The target is a DUF86 domain-containing protein from Thermoproteaceae.

Target sequence: MARIRALAEYAAKLTAYLDGVVKRGYDLADWDDLMAILHALQLQAQALVDAAQRAASLLGEPAQTYAEAGESLFRRGVFDAEDLRLYRSIVGFRNVVVCGYASVDAARVDEILRTGLYRKVLALIDKIARALPDPQ

Starting nanobody (both chains are numbered sequentially): QVKLQQSGGGLVQPGGSLRLSCAASESIEGFKSVGWYRQAPGNQRELVATIRGGGTIEYADSVKGRFTISRDNAKNTVYLQMNNLEPGDTAVYYCNLVALPFYGSDEDYWGQGTQVTVSS

Folding the sequences together gives this model.
């Protein structure tokens, strides 16, 4: 069973959910919308950092932190510089959300949705999965 | 580091047209905004036109109806079509991209600047 592939499939479902939210319209002042969106983004970010940490281990550079995993993937050529920069910002976002939704900047969440930036999370997971299709 | 390479510009008579190009070294999809600013001697740099993430386009009032901003995502290139140029359009034009991270500060990137001179 390919754990990284399972994370990619899961992230694809989350991305499709967010696509639907953007298409239908949302209101971040509405608590129900905010909670659902933040949870989906949190799960998406978590899927990425778990995939990265797993991949780093499979490449022989196990990482103690999510940040280290991104560095390992950059050194091994899985991430380019743009990927690593984006990955680091996703780690930072994930850390804030884990500390509590009250700390999250709603204006930034709106920008992530409107620009389609959340889709790049899936793109990074797919890049990891393609680099390590087996045994994961 | 996103690198921006500008091209186009030059000397043109009033009423003429020019097209500016700005090629980015990375994808321009997912950026908070891409756009053009200009700075005439002795003046502050001012917004000319911008495309925000999500596709919203804004123009400075002084260029509405004369300038058109566009982009080609496949080429990572932003364009500014400038028609019916006036002497007041004389300036150095700068391409700007604002990167949008999930967390942390936005990052501004600027092109090298392109001189546009409108003179008879």
């Amino acid at each position: 069973m390919a754990r990284i592939r399972a994370l990619a499939e899961y992230a694809a479902k989350l991305t499709a959910y967010l696509d639907g939210v953007v298409k239908r319209g949302y209101d971040l002042a509405d608590w129900d919308d905010l909670m659902a969106i933040l949870h989906a983004l949190q799960l998406q970010a978590q899927a990425l950092v778990d995939a990265a940490q797993r991949a780093a281990s499979l490449l022989g550079e196990p990482a103690q932190t999510y940040a280290e995993a991104g560095e390992s993937l950059f050194r091994r050529g899985v991430f380019d510089a743009e990927d690593l920069r984006l990955y680091r910002s996703i780690v930072g976002f994930r850390n804030v959300v884990v500390c509590g939704y009250a700390s999250v900047d709603a204006a930034r969440v709106d920008e992530i949705l409107r620009t389609g930036l959340y889709r790049k999370v899936l793109a990074l997971i797919d890049k990891i999965a393609r680099a390590l299709p087996d045994p994961q | 580091q996103v690198k921006l390479q500008q091209s186009g510009g030059g000397l043109v008579q009033p009423g003429g047209s020019l097209r500016l190009s700005c090629a980015a070294s990375e994808s321009i999809e997912g950026f908070k905004s891409v756009g053009w600013y200009r700075q005439a001697p002795g003046n502050q740099r001012e917004l000319v036109a911008t495309i925000r993430g999500g596709g919203t386009i804004e123009y400075a009032d002084s260029v509405k109806g004369r300038f058109t901003i566009s982009r080609d995502n496949a080429k990572n290139t932003v364009y500014l079509q400038m028609n019916n140029l006036e002497p007041g359009d004389t300036a150095v034009y700068y391409c700007n991209l604002v990167a949008l991270p999930f967390y942390g500060s936005d990052e501004d990137y600027w092109g090298q600047g392109t001189q546009v001179t409108v003179s008879s």

Every structure and binding outcome here comes from computational prediction, and none has been measured.

What does E29V/P101H, spanning the binder's CDR1 and CDR3 loops, do?

Prediction: Affinity is expected to stay about the same, so the starting design remains the reference, the best so far. Both positions keep their backbone hydrogen bonds, 29 to target Lys120 and 101 to target Arg108. His101 adds packing against target Arg85, and binder Tyr103 against target Ser89, without an evident net benefit.

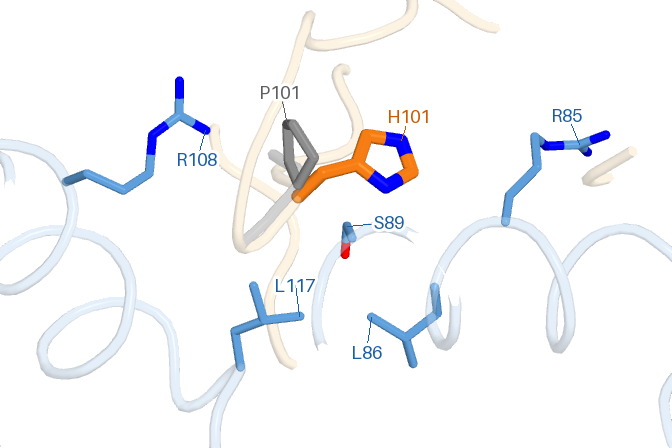
P101H, with the old side chain gray, the new one orange and target residues including Arg85 and Arg108 blue. Here and below, any dashes link polar atoms that lie close in one sampled model; the text counts only contacts that most of the models share.

How does the single CDR1 mutation E29H fare?

Prediction: It is predicted to bind worse. Binder Glu29 makes a backbone hydrogen bond to target Lys120, whereas the variant cannot be placed reliably. Valine preserves that bond, so the contacts do not explain the trouble with histidine.

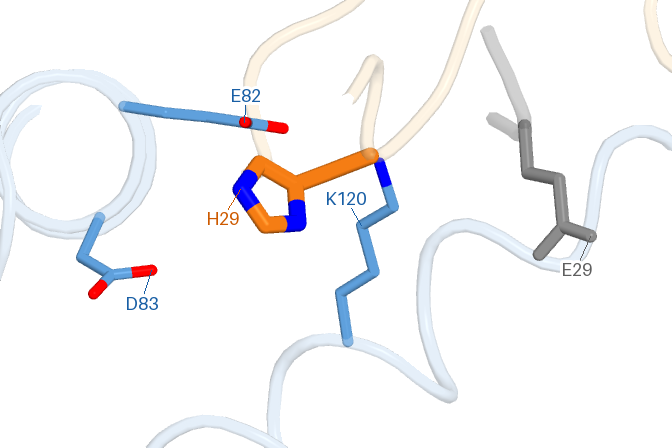
E29H overlaid on the reference pose, with target Glu82, Asp83 and Lys120.

What about E26S/L100V/Y103S?

Prediction: Predicted affinity decreases sharply. In the reference, CDR1's Glu26 forms a salt bridge with target Arg85. In CDR3, Leu100 rests against target Arg108, Glu111, Thr115 and Leu117, and Tyr103 against target Gly92, Phe93 and Val96. With all three shortened, no convincing complex emerges, perhaps because too much contact surface disappears at once.

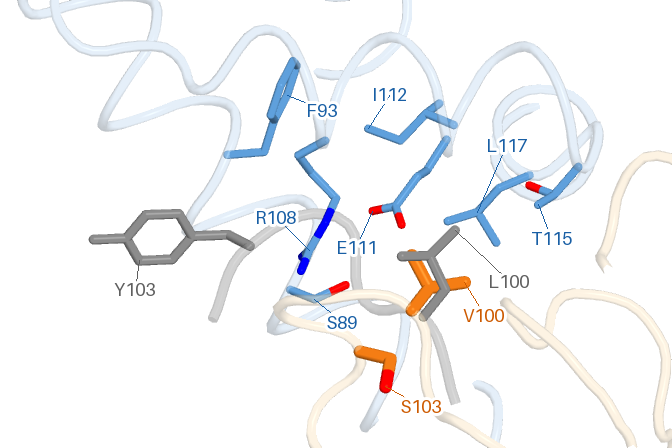
L100V/Y103S on the reference pose, with target Phe93, Arg108, Glu111 and Leu117.

What happens with F102L/S105P in CDR3?

Prediction: This is a large predicted loss. Binder Phe102 nestles among target Leu86, Ser89, Ile90, Phe93, Ile112, Leu117 and Val121, a mostly hydrophobic helical surface, while binder Ser105 has no steady partner. The variant's position is uncertain. Leucine may fill the site poorly, though proline could also distort the loop.

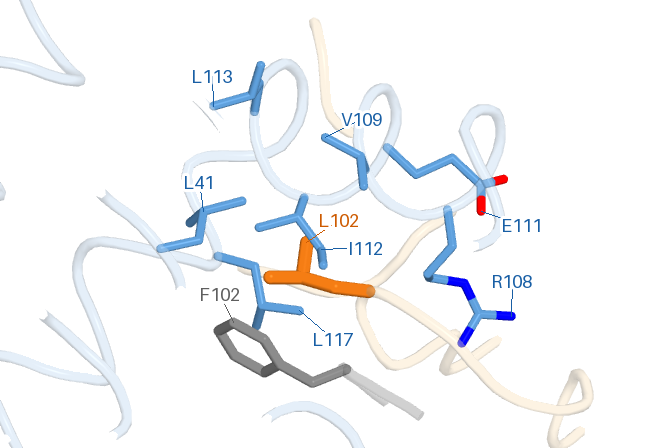
F102L superimposed on the reference pose, with target Arg108, Ile112 and Leu117.

How does E58K/P101R/F102L compare?

Prediction: It is expected to reduce affinity greatly. CDR2's Glu58 has no lasting target contact, but binder Pro101 bonds through its backbone to target Arg108, right beside the hydrophobic contacts of binder Phe102. No dependable binding mode remains. Either the missing ring or the extra positive charge could be responsible.

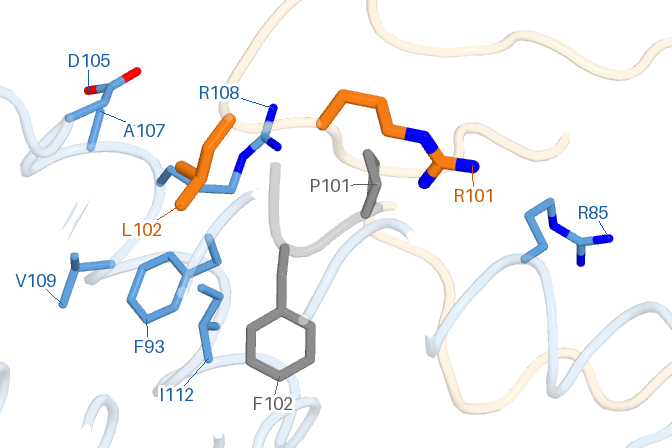
P101R/F102L laid onto the reference pose, with target Arg85, Phe93 and Arg108.

And G30T/P101E/F102L?

Prediction: This variant is predicted to bind far worse. CDR1's Gly30 only grazes target Thr115, Leu117 and Lys120 in the reference, and the new contacts are unresolved. Opposite charges at binder position 101 give similar outcomes, which casts suspicion on the shared F102L without isolating it.

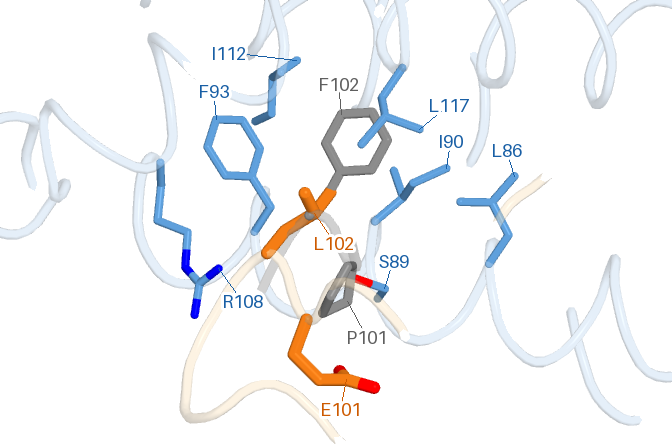
P101E/F102L with target Leu86, Ile90, Phe93 and Arg108.

What comes of A99V/Y103G/D108N, all in CDR3?

Prediction: It is predicted to weaken binding. Of these binder residues, only Tyr103 steadily touches the target, at Gly92, Phe93 and Val96. Glycine removes that side chain and may loosen the loop, a plausible reason why the variant finds no clear placement.

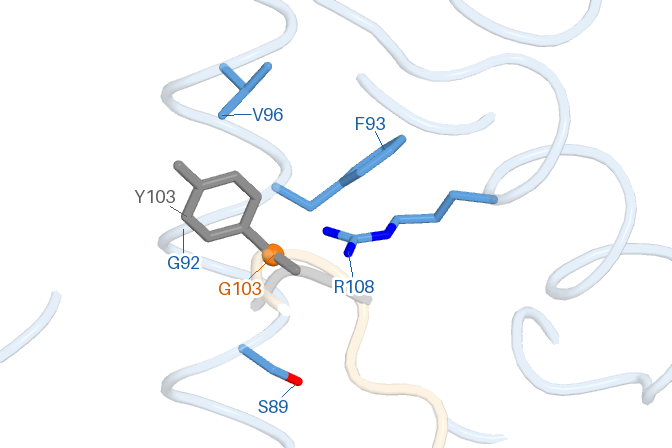
Y103G with target Gly92, Phe93 and Val96.

Where does F102T/Y103H lead?

Prediction: Predicted affinity decreases steeply. The two original binder rings together cover a nonpolar patch around target Phe93. Threonine and histidine are smaller and more polar, so they probably suit it less well, and the modelled complex becomes unreliable.

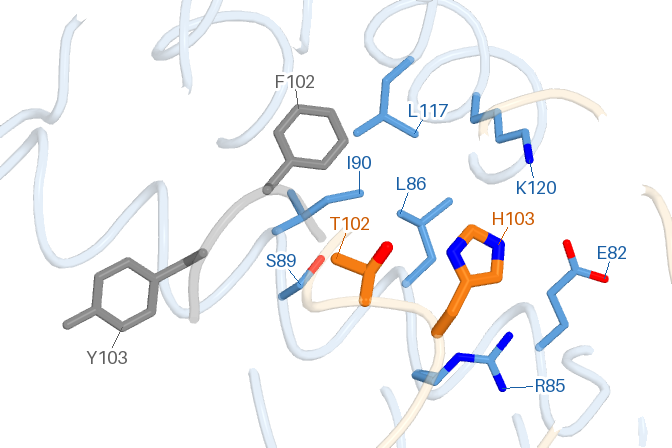
F102T/Y103H overlaid on the reference pose, with target Leu86, Ser89, Ile90 and Leu117.

What does E26Y/G54W/Y103L, one mutation per CDR, do?

Prediction: It is predicted to bind much worse. The binder gives up the charge that pairs with target Arg85, adds bulk where Gly54 skims target Arg114 and Thr115, and loses a ring beside target Phe93. Without a trustworthy structure or single mutations, these effects cannot be separated.

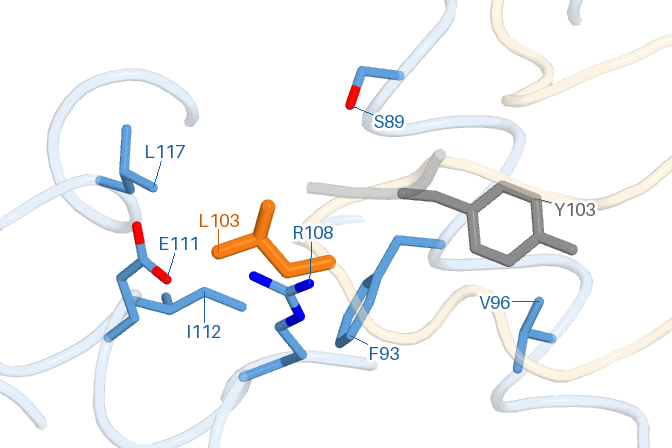
Y103L with target Ser89, Phe93 and Val96.

How does P101Y in CDR3 fare?

Prediction: Predicted affinity increases greatly, and this variant becomes the reference. Where proline offers only a backbone hydrogen bond to target Arg108, Tyr101 keeps that bond, lies against target Glu82, Arg85, Leu86 and Ser89, and hydrogen-bonds to Glu82. Its large ring probably helps by covering more of this helix than proline or histidine does. Elsewhere, binder Val2 gains contact with target Glu82, while binder Glu26 loses its salt bridge to target Arg85 and sits near the target's acidic Asp80 and Asp83.

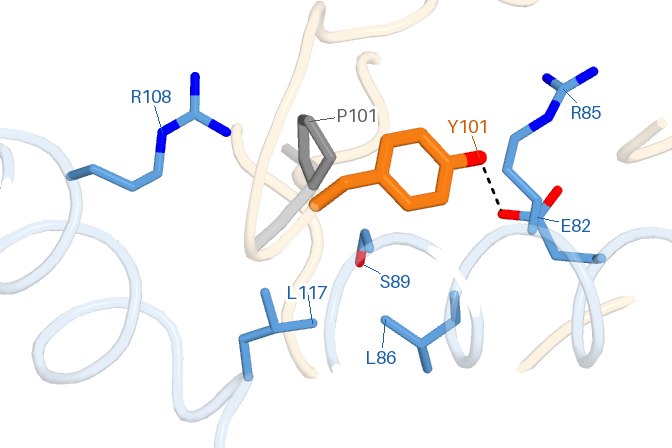
P101Y with target Glu82, Arg85, Leu86 and Ser89.

What about F31V/G54D, in CDR1 and CDR2?

Prediction: The pair is expected to enhance affinity and is carried forward. Binder Asp54 packs against target Arg114 and forms a salt bridge with it, where glycine hardly makes contact. Position 31 stays peripheral, and binder Ser27 and Gly30 lose backbone hydrogen bonds to target Lys120 and Thr115, respectively. The new charge pair is a plausible explanation, though neither mutation is tested alone.

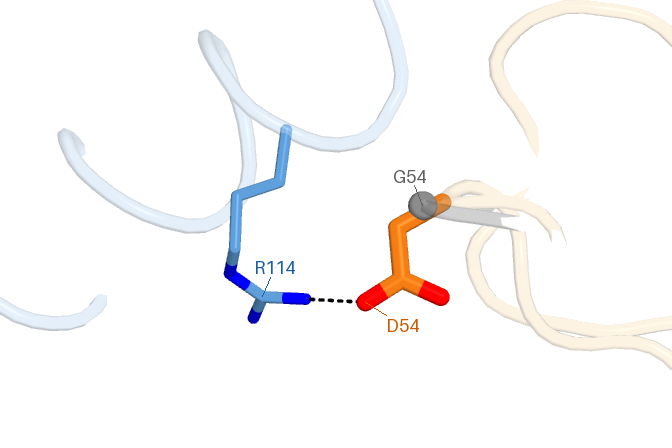
G54D with target Arg114.

What happens with E26R/Y101F/Y103I?

Prediction: It is predicted to strengthen binding and becomes the new reference. Binder Arg26 replaces a likely repulsion from target Asp80 with salt bridges to Asp80 and Asp83, although it approaches the positive target Lys127. Phe101 lets go of target Glu82 but still covers Arg85, Leu86 and Ser89. Ile103 retains target Ser89, Gly92 and Phe93 while losing Val96. The charge reversal may outweigh the trimmed contacts, but the three mutations share the result.

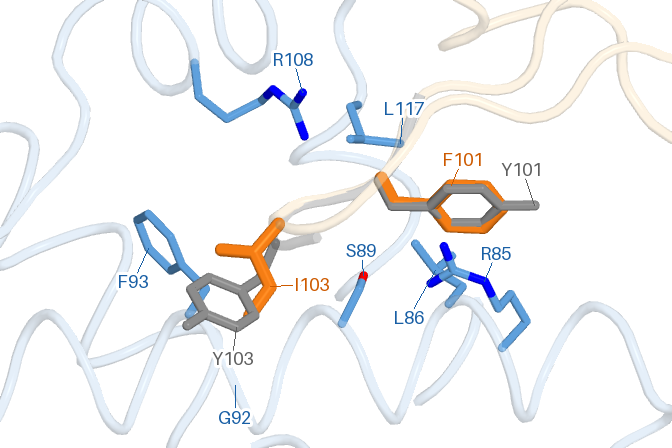
Y101F/Y103I with target Arg85, Leu86, Ser89, Gly92 and Phe93.

What does I103K do in CDR3?

Prediction: It is expected to reduce affinity sharply. Binder Ile103 leans on target Ser89, Gly92 and Phe93, and with lysine the nanobody has no well-defined position. A positive charge may be unwelcome on this uncharged patch, with target Arg108 in the neighborhood.

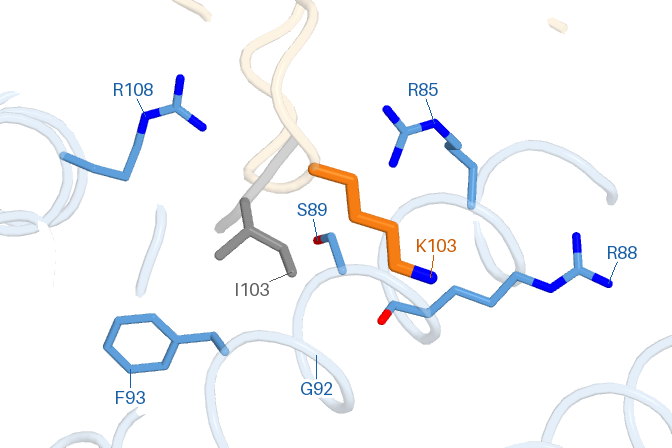
I103K on the reference pose, with target Ser89, Gly92, Phe93 and Arg108.

How does V34L/F101R/F102L compare?

Prediction: The result is a large predicted loss. CDR1's Val34 has no regular target contact, but binder Phe101 and Phe102 pack around target Leu86 and Ser89. Both rings go, and arginine could bring a like charge toward target Arg85. The new contacts cannot be read reliably, as in the other variants containing F102L.

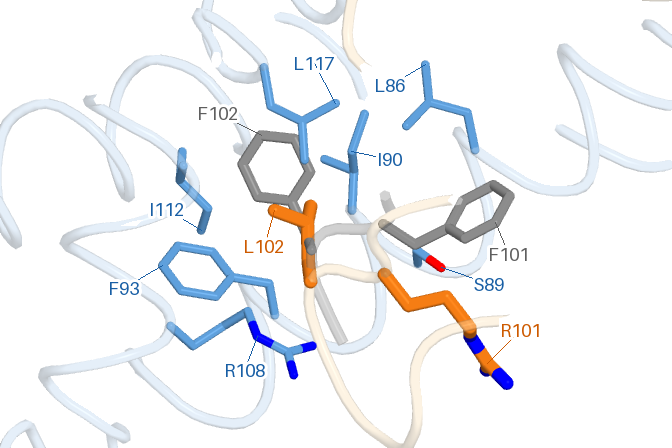
F101R/F102L with target Leu86, Ser89, Phe93 and Ile112.

What comes of G30R/D106N/Y109P?

Prediction: It is predicted to bind far worse. CDR3's Asp106 pairs with target Arg108, a salt bridge that neutral asparagine cannot make. Binder Gly30 brushes the target around Lys120, where arginine might be crowded or repelled. Binder Tyr109 scarcely meets target Glu82, though proline there could reshape the loop. Any of these might explain the lack of a settled complex.

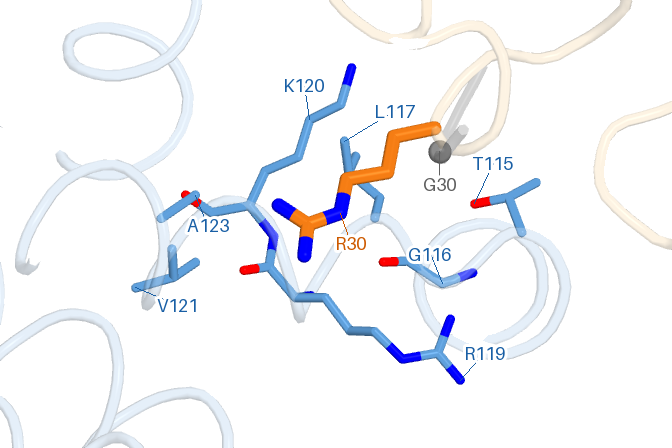
G30R laid onto the reference pose, with target Thr115, Gly116, Leu117 and Lys120.

And I103Q?

Prediction: Predicted affinity is essentially unchanged, and the reference keeps Ile103. Glutamine gives up packing with target Ser89 and Phe93, but stays against Gly92 and hydrogen-bonds to its backbone, apparently an even trade. Since a neutral polar residue is tolerated, lysine's problem is more likely its charge.

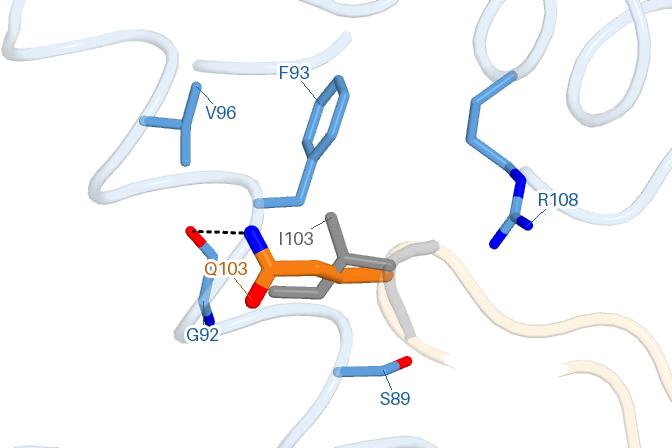
I103Q with target Ser89, Gly92 and Phe93.

How does K32H in CDR1 fare?

Prediction: It is predicted to weaken binding greatly. Binder Lys32 forms a salt bridge with target Glu111, and the variant cannot be positioned with any certainty. Histidine is shorter and mostly uncharged at neutral pH, so it probably cannot sustain that pairing.

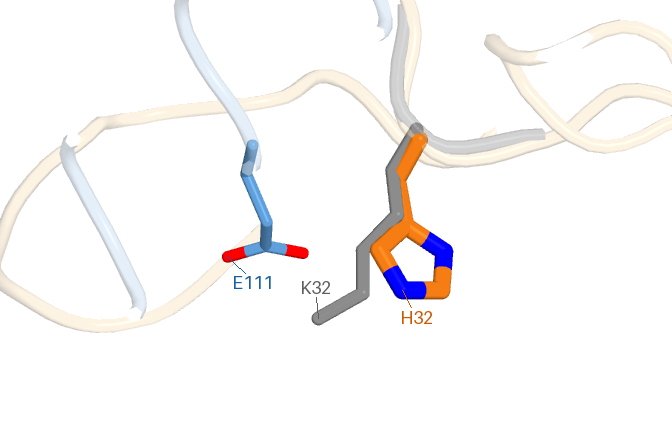
K32H overlaid on the reference pose, with target Glu111.

The best design overall carries E26R/F31V/G54D/P101F/Y103I. It has a confidently modelled interface and is predicted to bind far better than the starting nanobody.

Final sequence: QVKLQQSGGGLVQPGGSLRLSCAASRSIEGVKSVGWYRQAPGNQRELVATIRGDGTIEYADSVKGRFTISRDNAKNTVYLQMNNLEPGDTAVYYCNLVALFFIGSDEDYWGQGTQVTVSS

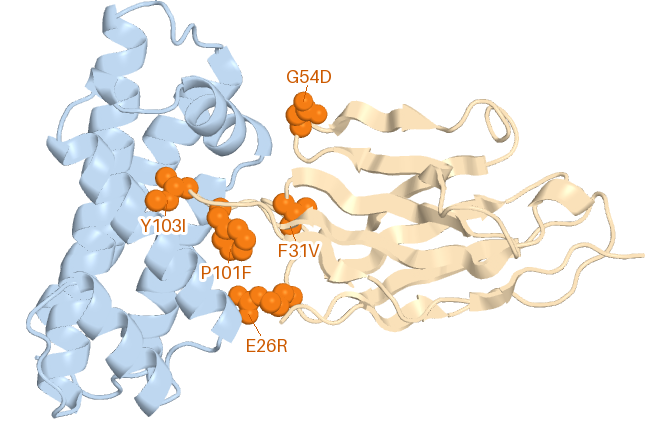
The final complex, with the target pale blue, the binder pale orange and side chains that differ from the start as orange spheres.

For this target, the predictions favor a hydrophobic CDR3 laid against the helices. Binder Leu100 covers the area around target Thr115 and Leu117, while Phe102 fills the site lined by target Leu86, Ile90, Phe93 and Ile112. Binder position 101 does best with tyrosine or phenylalanine over target Arg85, Leu86 and Ser89, and P101Y is the clearest single predicted gain. Position 103 is more permissive, accommodating tyrosine, isoleucine or glutamine.

Around that core, the predictions favor complementary charges: binder Arg26 with target Asp80 and Asp83, binder Lys32 with target Glu111, and binder Asp54, Asp106 and Glu107 with target Arg114, Arg108 and Arg85, respectively. Of these, only Lys32 is probed on its own.

The clearest things to avoid are lysine at binder position 103 and histidine at 32 or, less severely, at 29. Replacing Phe102 also looks risky: every variant that does so is a large predicted loss, although each carries other mutations too.